Fitting a nanobody to a winged helix-turn-helix protein

A valine on an exposed β-strand marked the binding site on the target, a winged helix-turn-helix domain-containing protein from Betaproteobacteria. It offered the starting nanobody both a nonpolar side chain and a backbone available for hydrogen bonding. All structures here were computed, so every effect on binding is a prediction rather than a measurement.

Target sequence: MTAQNQFDPSDTTKGRQRATLYTDLRKGTVSTIHAREVLGIMSPAARIMELRRQGHKIVTRAARVVDAAGVSHRSAIYELIVGAA

Starting nanobody: QVQLVESGGGLVQAGGSLRLSCAASRRTISNYAMAWFRQAPGKEREFVAKISGSGDSTTYGDSVKGRFTISRDKGKNTVYLQMDSLKPEDTAVYYCAASHPRSIFGGYTVFIYWGQGTQVTVSS

Structure prediction before any mutation:
Amino acid sequence: MTAQNQFDPSDTTKGRQRATLYTDLRKGTVSTIHAREVLGIMSPAARIMELRRQGHKIVTRAARVVDAAGVSHRSAIYELIVGAA
Amino acid sequence: QVQLVESGGGLVQAGGSLRLSCAASRRTISNYAMAWFRQAPGKEREFVAKISGSGDSTTYGDSVKGRFTISRDKGKNTVYLQMDSLKPEDTAVYYCAASHPRSIFGGYTVFIYWGQGTQVTVSS
Repeated sequence: MTAQNQFDPSDTTKGRQRATLYTDLRKGTVSTIHAREVLGIMSPAARIMELRRQGHKIVTRAARVVDAAGVSHRSAIYELIVGAA
Repeated sequence: QVQLVESGGGLVQAGGSLRLSCAASRRTISNYAMAWFRQAPGKEREFVAKISGSGDSTTYGDSVKGRFTISRDKGKNTVYLQMDSLKPEDTAVYYCAASHPRSIFGGYTVFIYWGQGTQVTVSS
């Protein structure tokens, strides 16, 4: 039985997702679509909430997504704020 | 952070033409995908046109195909929207938007940087 279910605070799957997401956030903004389709993170909002609990300052910004056919919709993006103490 | 400033809006008669400009500062946009959106009172912001960072690919909203042309000034941080055969339903605030290259994947372009908008009013 793996220790990766809902009660294990050391769940390495979520830990890996947070580390991956944090690395990408240091490079620039990360959209929910990018997190799901490129990073393989199905619940980006949950990982962001956990990163915020760790003390990282992450803002959510509104964005517009346009597909190849020109159809647009609202979306969210996350931005890490790096600052002094 | 990139700053975007639109200009060239105004009042024009139906059937007329306008050319909108979007200038960037604080950061070059030469490799960013760029777009124009518009918003009429009481309506959602509507996609108008987008152009790839290279300038090789353009996409238009159905309501403006054949009448509007998006372009960009090579080597400069300026994007244009040439609007021809204007109709009263083109009346809106027009917004320039930018997408970081990392925000383009799988046919999606994510626009997160916005200008303040410029008003276009087309009278009949």

Numbering runs sequentially along each chain, not by an antibody scheme, and residues belong to the nanobody unless marked as the target's. The valine, target V66, lay against framework F37 and F47 and CDR2 residue K50, while the CDR3 loop paired with its strand and reached the neighbouring helices. Each candidate was compared with its parent, the best design up to that point.

The first candidate, Y108M/T109M/F111W, altered CDR3. Y108 had rested on target I33, V65 and D67, while T109 and F111 made backbone hydrogen bonds to target V66 and R64, respectively. Computed binding went down. No reliable pose emerged, so the loss could not be traced to a particular contact.

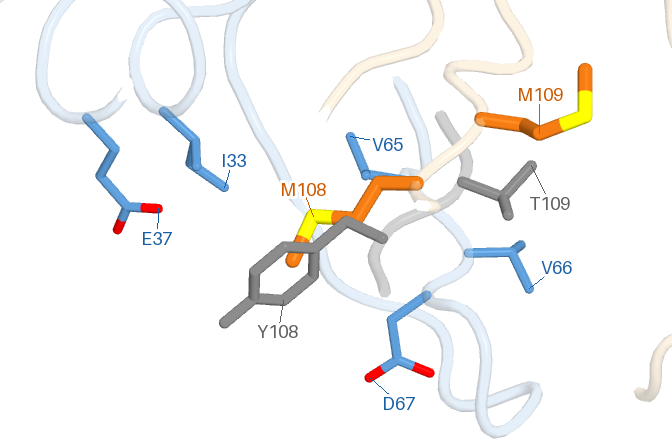
Y108M and T109M near target I33, V65, V66 and D67, with old side chains gray, new ones orange and target residues blue. Throughout, dashed lines are the polar contacts of just the one model drawn; some don't hold up in repeat predictions, and the text doesn't count them.

R102Y/Y108H/V110L again replaced Y108, along with R102, which formed a salt bridge to target D24, and V110, which touched target S31 and V65. The modelled interaction got weaker. The nanobody's placement was uncertain, leaving lost charge pairing and disturbed packing as possible causes.

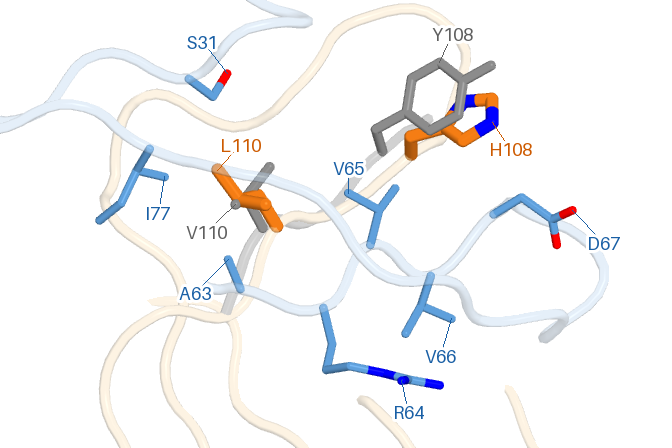
V110L and Y108H beside target S31, V65, D67 and I77.

In CDR2, T59Y enlarged a residue that only grazed target A68, A69 and G70. The edit was expected to reduce affinity. It gave no dependable pose; perhaps the target's turn left too little room for a ring.

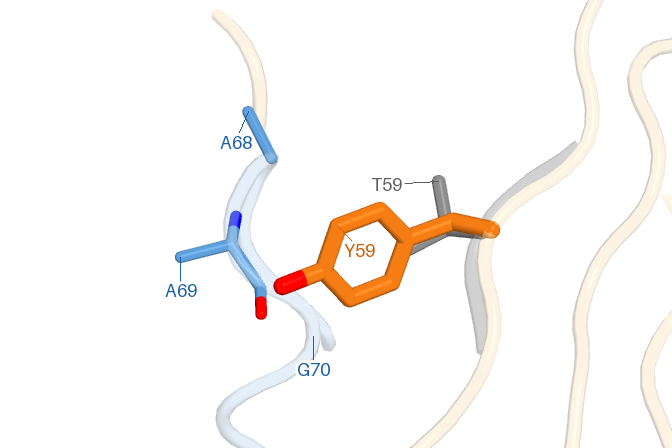
T59Y laid onto the parent's pose, near target A68, A69 and G70.

T109W put tryptophan where threonine had paired with the backbone of target V66. Computed binding fell, and the complex could not be modelled with confidence. Tryptophan has the same backbone groups, so its bulky ring was the likelier difficulty.

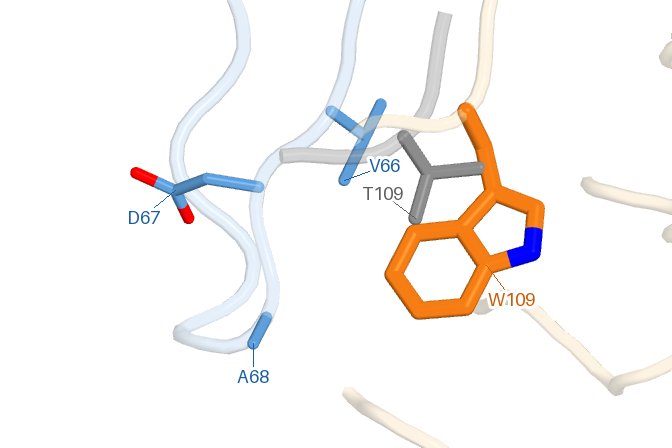
T109W beside target V66, D67 and A68.

S103N lengthened a polar CDR3 residue that brushed target T29. The modelled interaction got stronger, and this candidate became the parent. N103 lightly touched target I77 as well as T29. Its longer reach may have helped, though such faint contacts explained little.

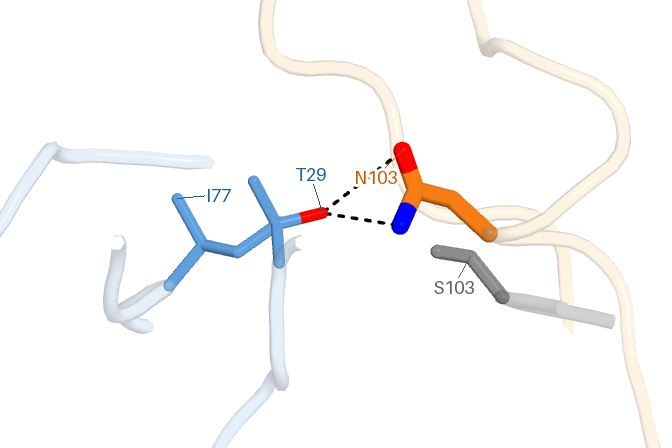
S103N with target T29 and I77.

T109F placed phenylalanine at the position bonded to target V66. Predicted affinity declined. The backbone hydrogen bond survived, suggesting that the cost came from the aromatic side chain.

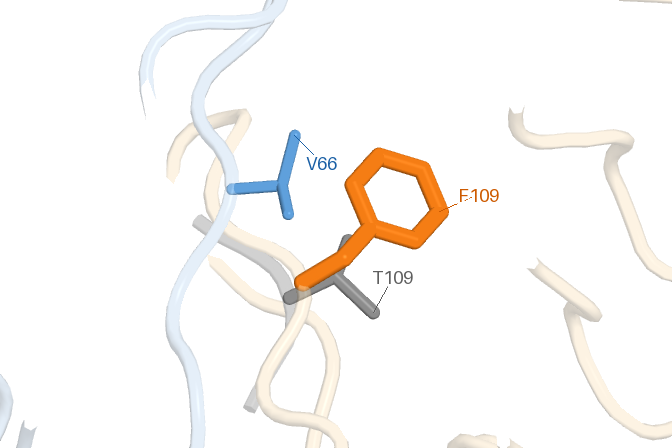
T109F opposite target V66.

T59G/F105W/I112L changed the threonine near the target's turn and two CDR3 residues: F105, which lay against target I33, H34 and V38, and I112, which met target I77. Computed binding dropped sharply. Without a trustworthy pose, crowding by tryptophan could not be distinguished from effects of the other edits.

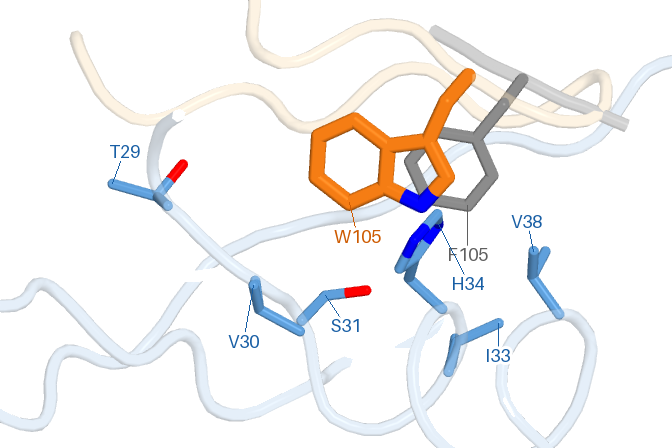
F105W near target I33, H34 and V38.

F105D/G107R introduced charges in place of that same phenylalanine and a glycine whose backbone bonded to target A68. The pair was expected to enhance affinity and was carried forward. D105 touched and hydrogen-bonded to target H34, while R107 exchanged the glycine's bond for a salt bridge with target E37. Elsewhere, H100 met target T29, R102 gained a backbone bond to it, and I104 reached target D24, although V110 left target S31. Polar partners apparently suited this helix, but neither edit could be credited alone.

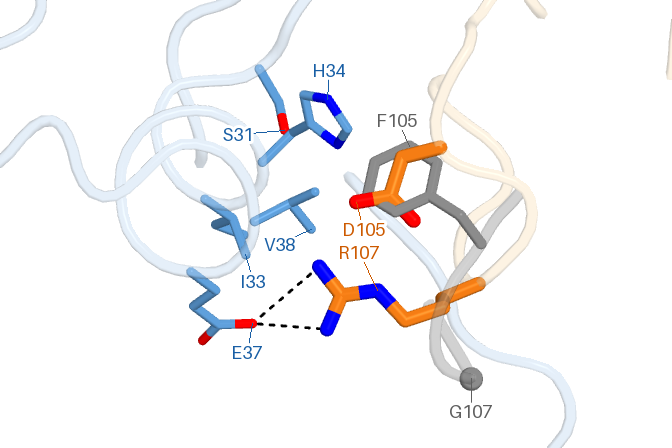
F105D and G107R beside target I33, H34, E37 and V38.

Y108W/T109S/F111H revisited the tyrosine on target I33, V65 and D67 and the residues paired with target V66 and R64. The modelled interaction became far weaker. No convincing pose remained, which hinted that this stretch helped position the whole loop.

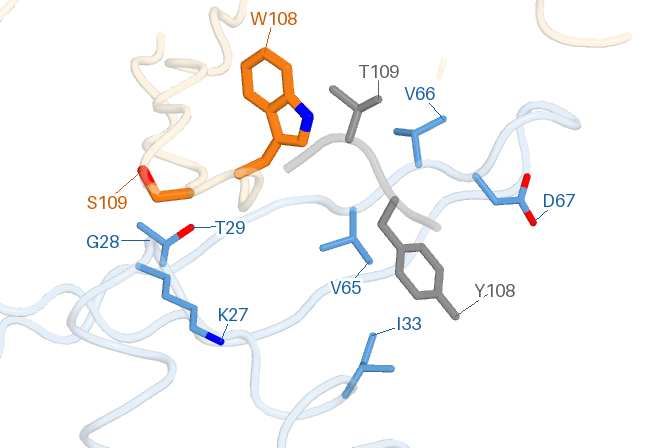
Y108W and T109S laid onto the parent's pose, near target I33, V65, V66 and D67.

R102Q/Y113F replaced the arginine now bonded through its backbone to target T29 and a CDR3 tyrosine with no lasting target contact. Computed binding went down steeply. Neither new residue held onto the target, H100 lost target T29, and I104 lost target D24 and K27. Framework E44 gained a salt bridge with target R64, but the loosening of CDR3 seemed to outweigh it.

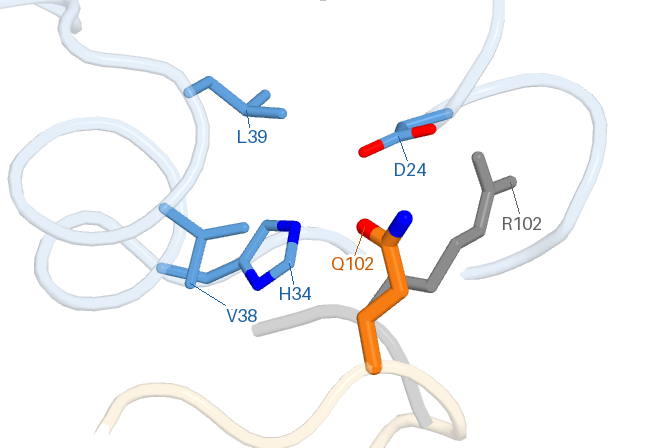
R102Q with the parent laid onto the new pose, near target D24, H34, V38 and L39.

T109L offered a branched aliphatic side chain at the position paired with target V66. Predicted affinity was essentially unchanged, and the parent was retained. The backbone bond persisted, while I104 lost contact with target G28. This position apparently accommodated leucine more easily than an aromatic ring.

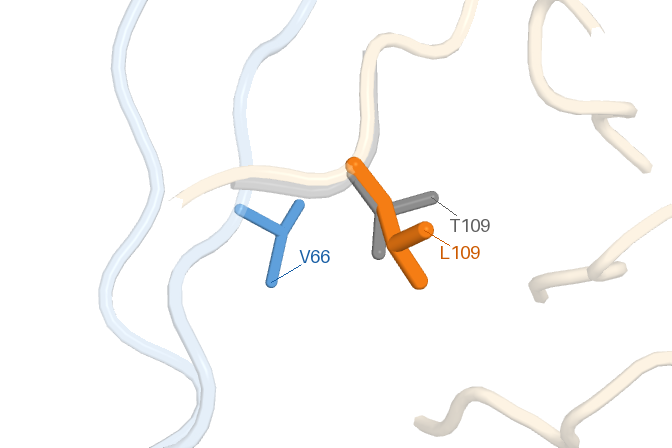
T109L opposite target V66.

I112Y replaced an isoleucine that by now sat against target R61, A63 and I77. The modelled interaction weakened. Tyrosine touched the same residues, so the contacts did not explain the loss, though its larger ring may have fitted less comfortably.

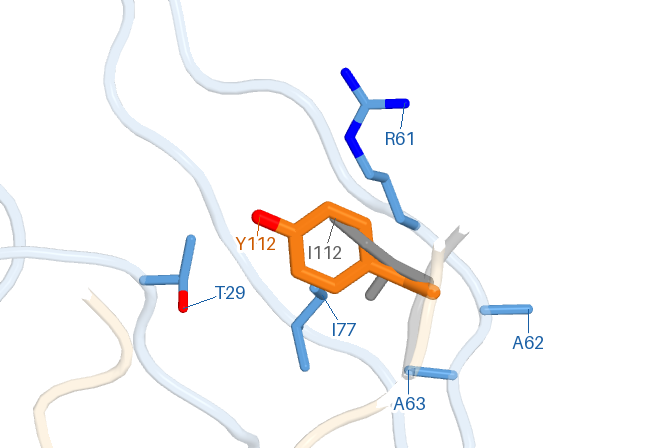
I112Y against target R61, A63 and I77.

R102N/G106T/I112V shortened that isoleucine and the arginine bonded to target T29, and replaced a CDR3 glycine that had no stable partner. Computed binding went up, making this the parent. N102 kept the backbone bond, T106 made no persistent contact, and V112 touched target A63 and I77. A better fit or a less flexible loop could have contributed, but the edits were not tested separately.

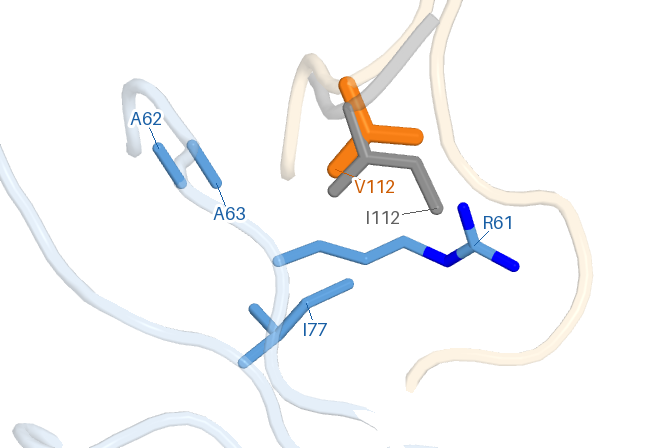
I112V near target R61, A63 and I77.

S99E added a negative charge at a CDR3 position that did not consistently touch the target. The edit was expected to enhance affinity and was kept. E99 also stayed out of contact, but neighbouring H100 gained packing against target R61, while N103 lost a hydrogen bond it had acquired to target T29. The benefit was probably indirect, through loop shape or longer-range attraction.

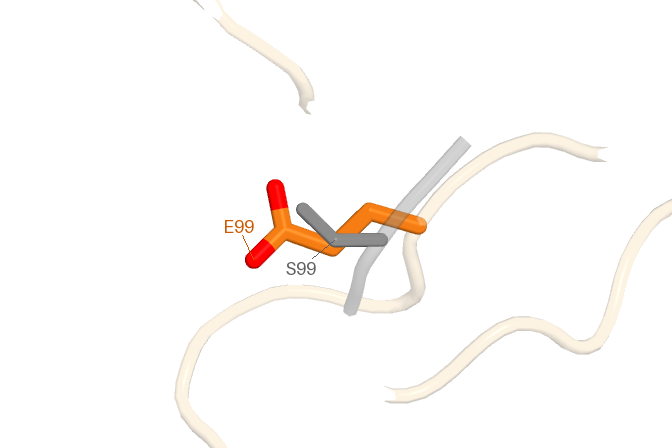
S99E, with no target residue close enough to be drawn.

N102K/V110S/F111I changed the asparagine bonded to target T29, the valine on target V65 and I77, and the phenylalanine that paired with target R64 and covered target V66. Computed binding decreased. The backbone bonds held, but S110 only skimmed the surface and I111 leaned on target R64 instead of V66. H100 and V112, both touching target R61 in the parent, lost it. Poorer nonpolar packing plausibly outweighed new contacts from T59 to target A68 and A69.

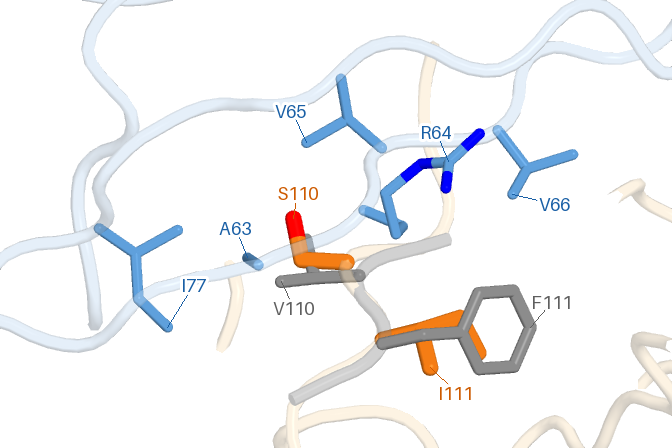
V110S and F111I along target R64, V65, V66 and I77.

R107K/Y108L replaced the arginine bridged to target E37 and the tyrosine on target I33, V65 and D67. The modelled interaction got weaker. Leucine kept the tyrosine's partners, but lysine lost the salt bridge and merely brushed target V66, D67 and A68. H100 also lost a hydrogen bond to target E79, and both it and V112 left target R61. Positive charge alone may have been insufficient at 107, although the leucine could have shared the blame.

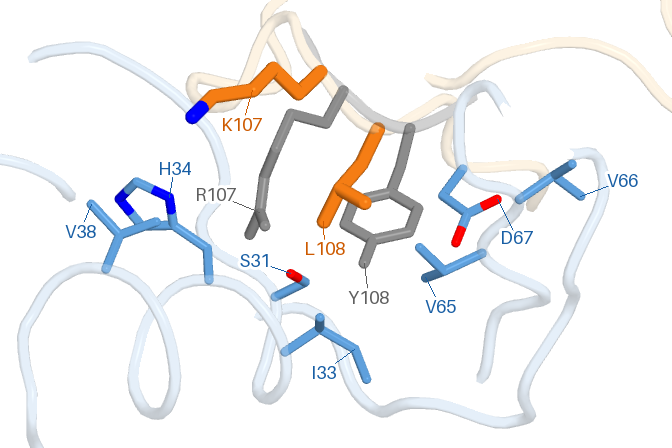
R107K and Y108L near target I33, H34, V65 and D67.

The best design overall carried S99E/R102N/S103N/F105D/G106T/G107R/I112V, and its predicted binding was far stronger than that of the starting nanobody.

Final sequence: QVQLVESGGGLVQAGGSLRLSCAASRRTISNYAMAWFRQAPGKEREFVAKISGSGDSTTYGDSVKGRFTISRDKGKNTVYLQMDSLKPEDTAVYYCAAEHPNNIDTRYTVFVYWGQGTQVTVSS

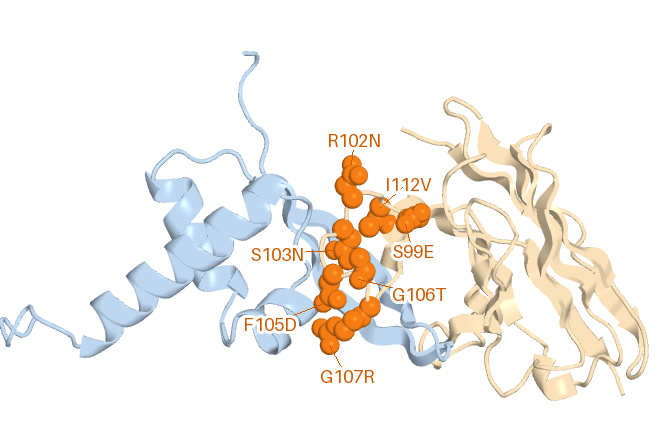
The final complex, with the target pale blue, the nanobody pale orange and side chains that differ from the start as orange spheres.

For this target, the predictions favored backbone pairing from positions 109 and 111 to target V66 and R64, surrounded by nonpolar packing. That meant tyrosine at 108, valine at 110, phenylalanine at 111 and a compact aliphatic residue at 112. F47 and K50 helped cover target V66, while F37 and W114 lay against target R64.

Beside the strand, the predictions favored aspartate at 105 together with arginine at 107, facing target H34 and E37. They also favored a loop whose backbone at 102 and 104 bonded to target T29, with I104 packed against the helices, H100 reaching target R61 and E79, and glutamate at 99. They argued against aromatic replacements at 59, 109 and 112, and against changing several residues at once from 108 to 111.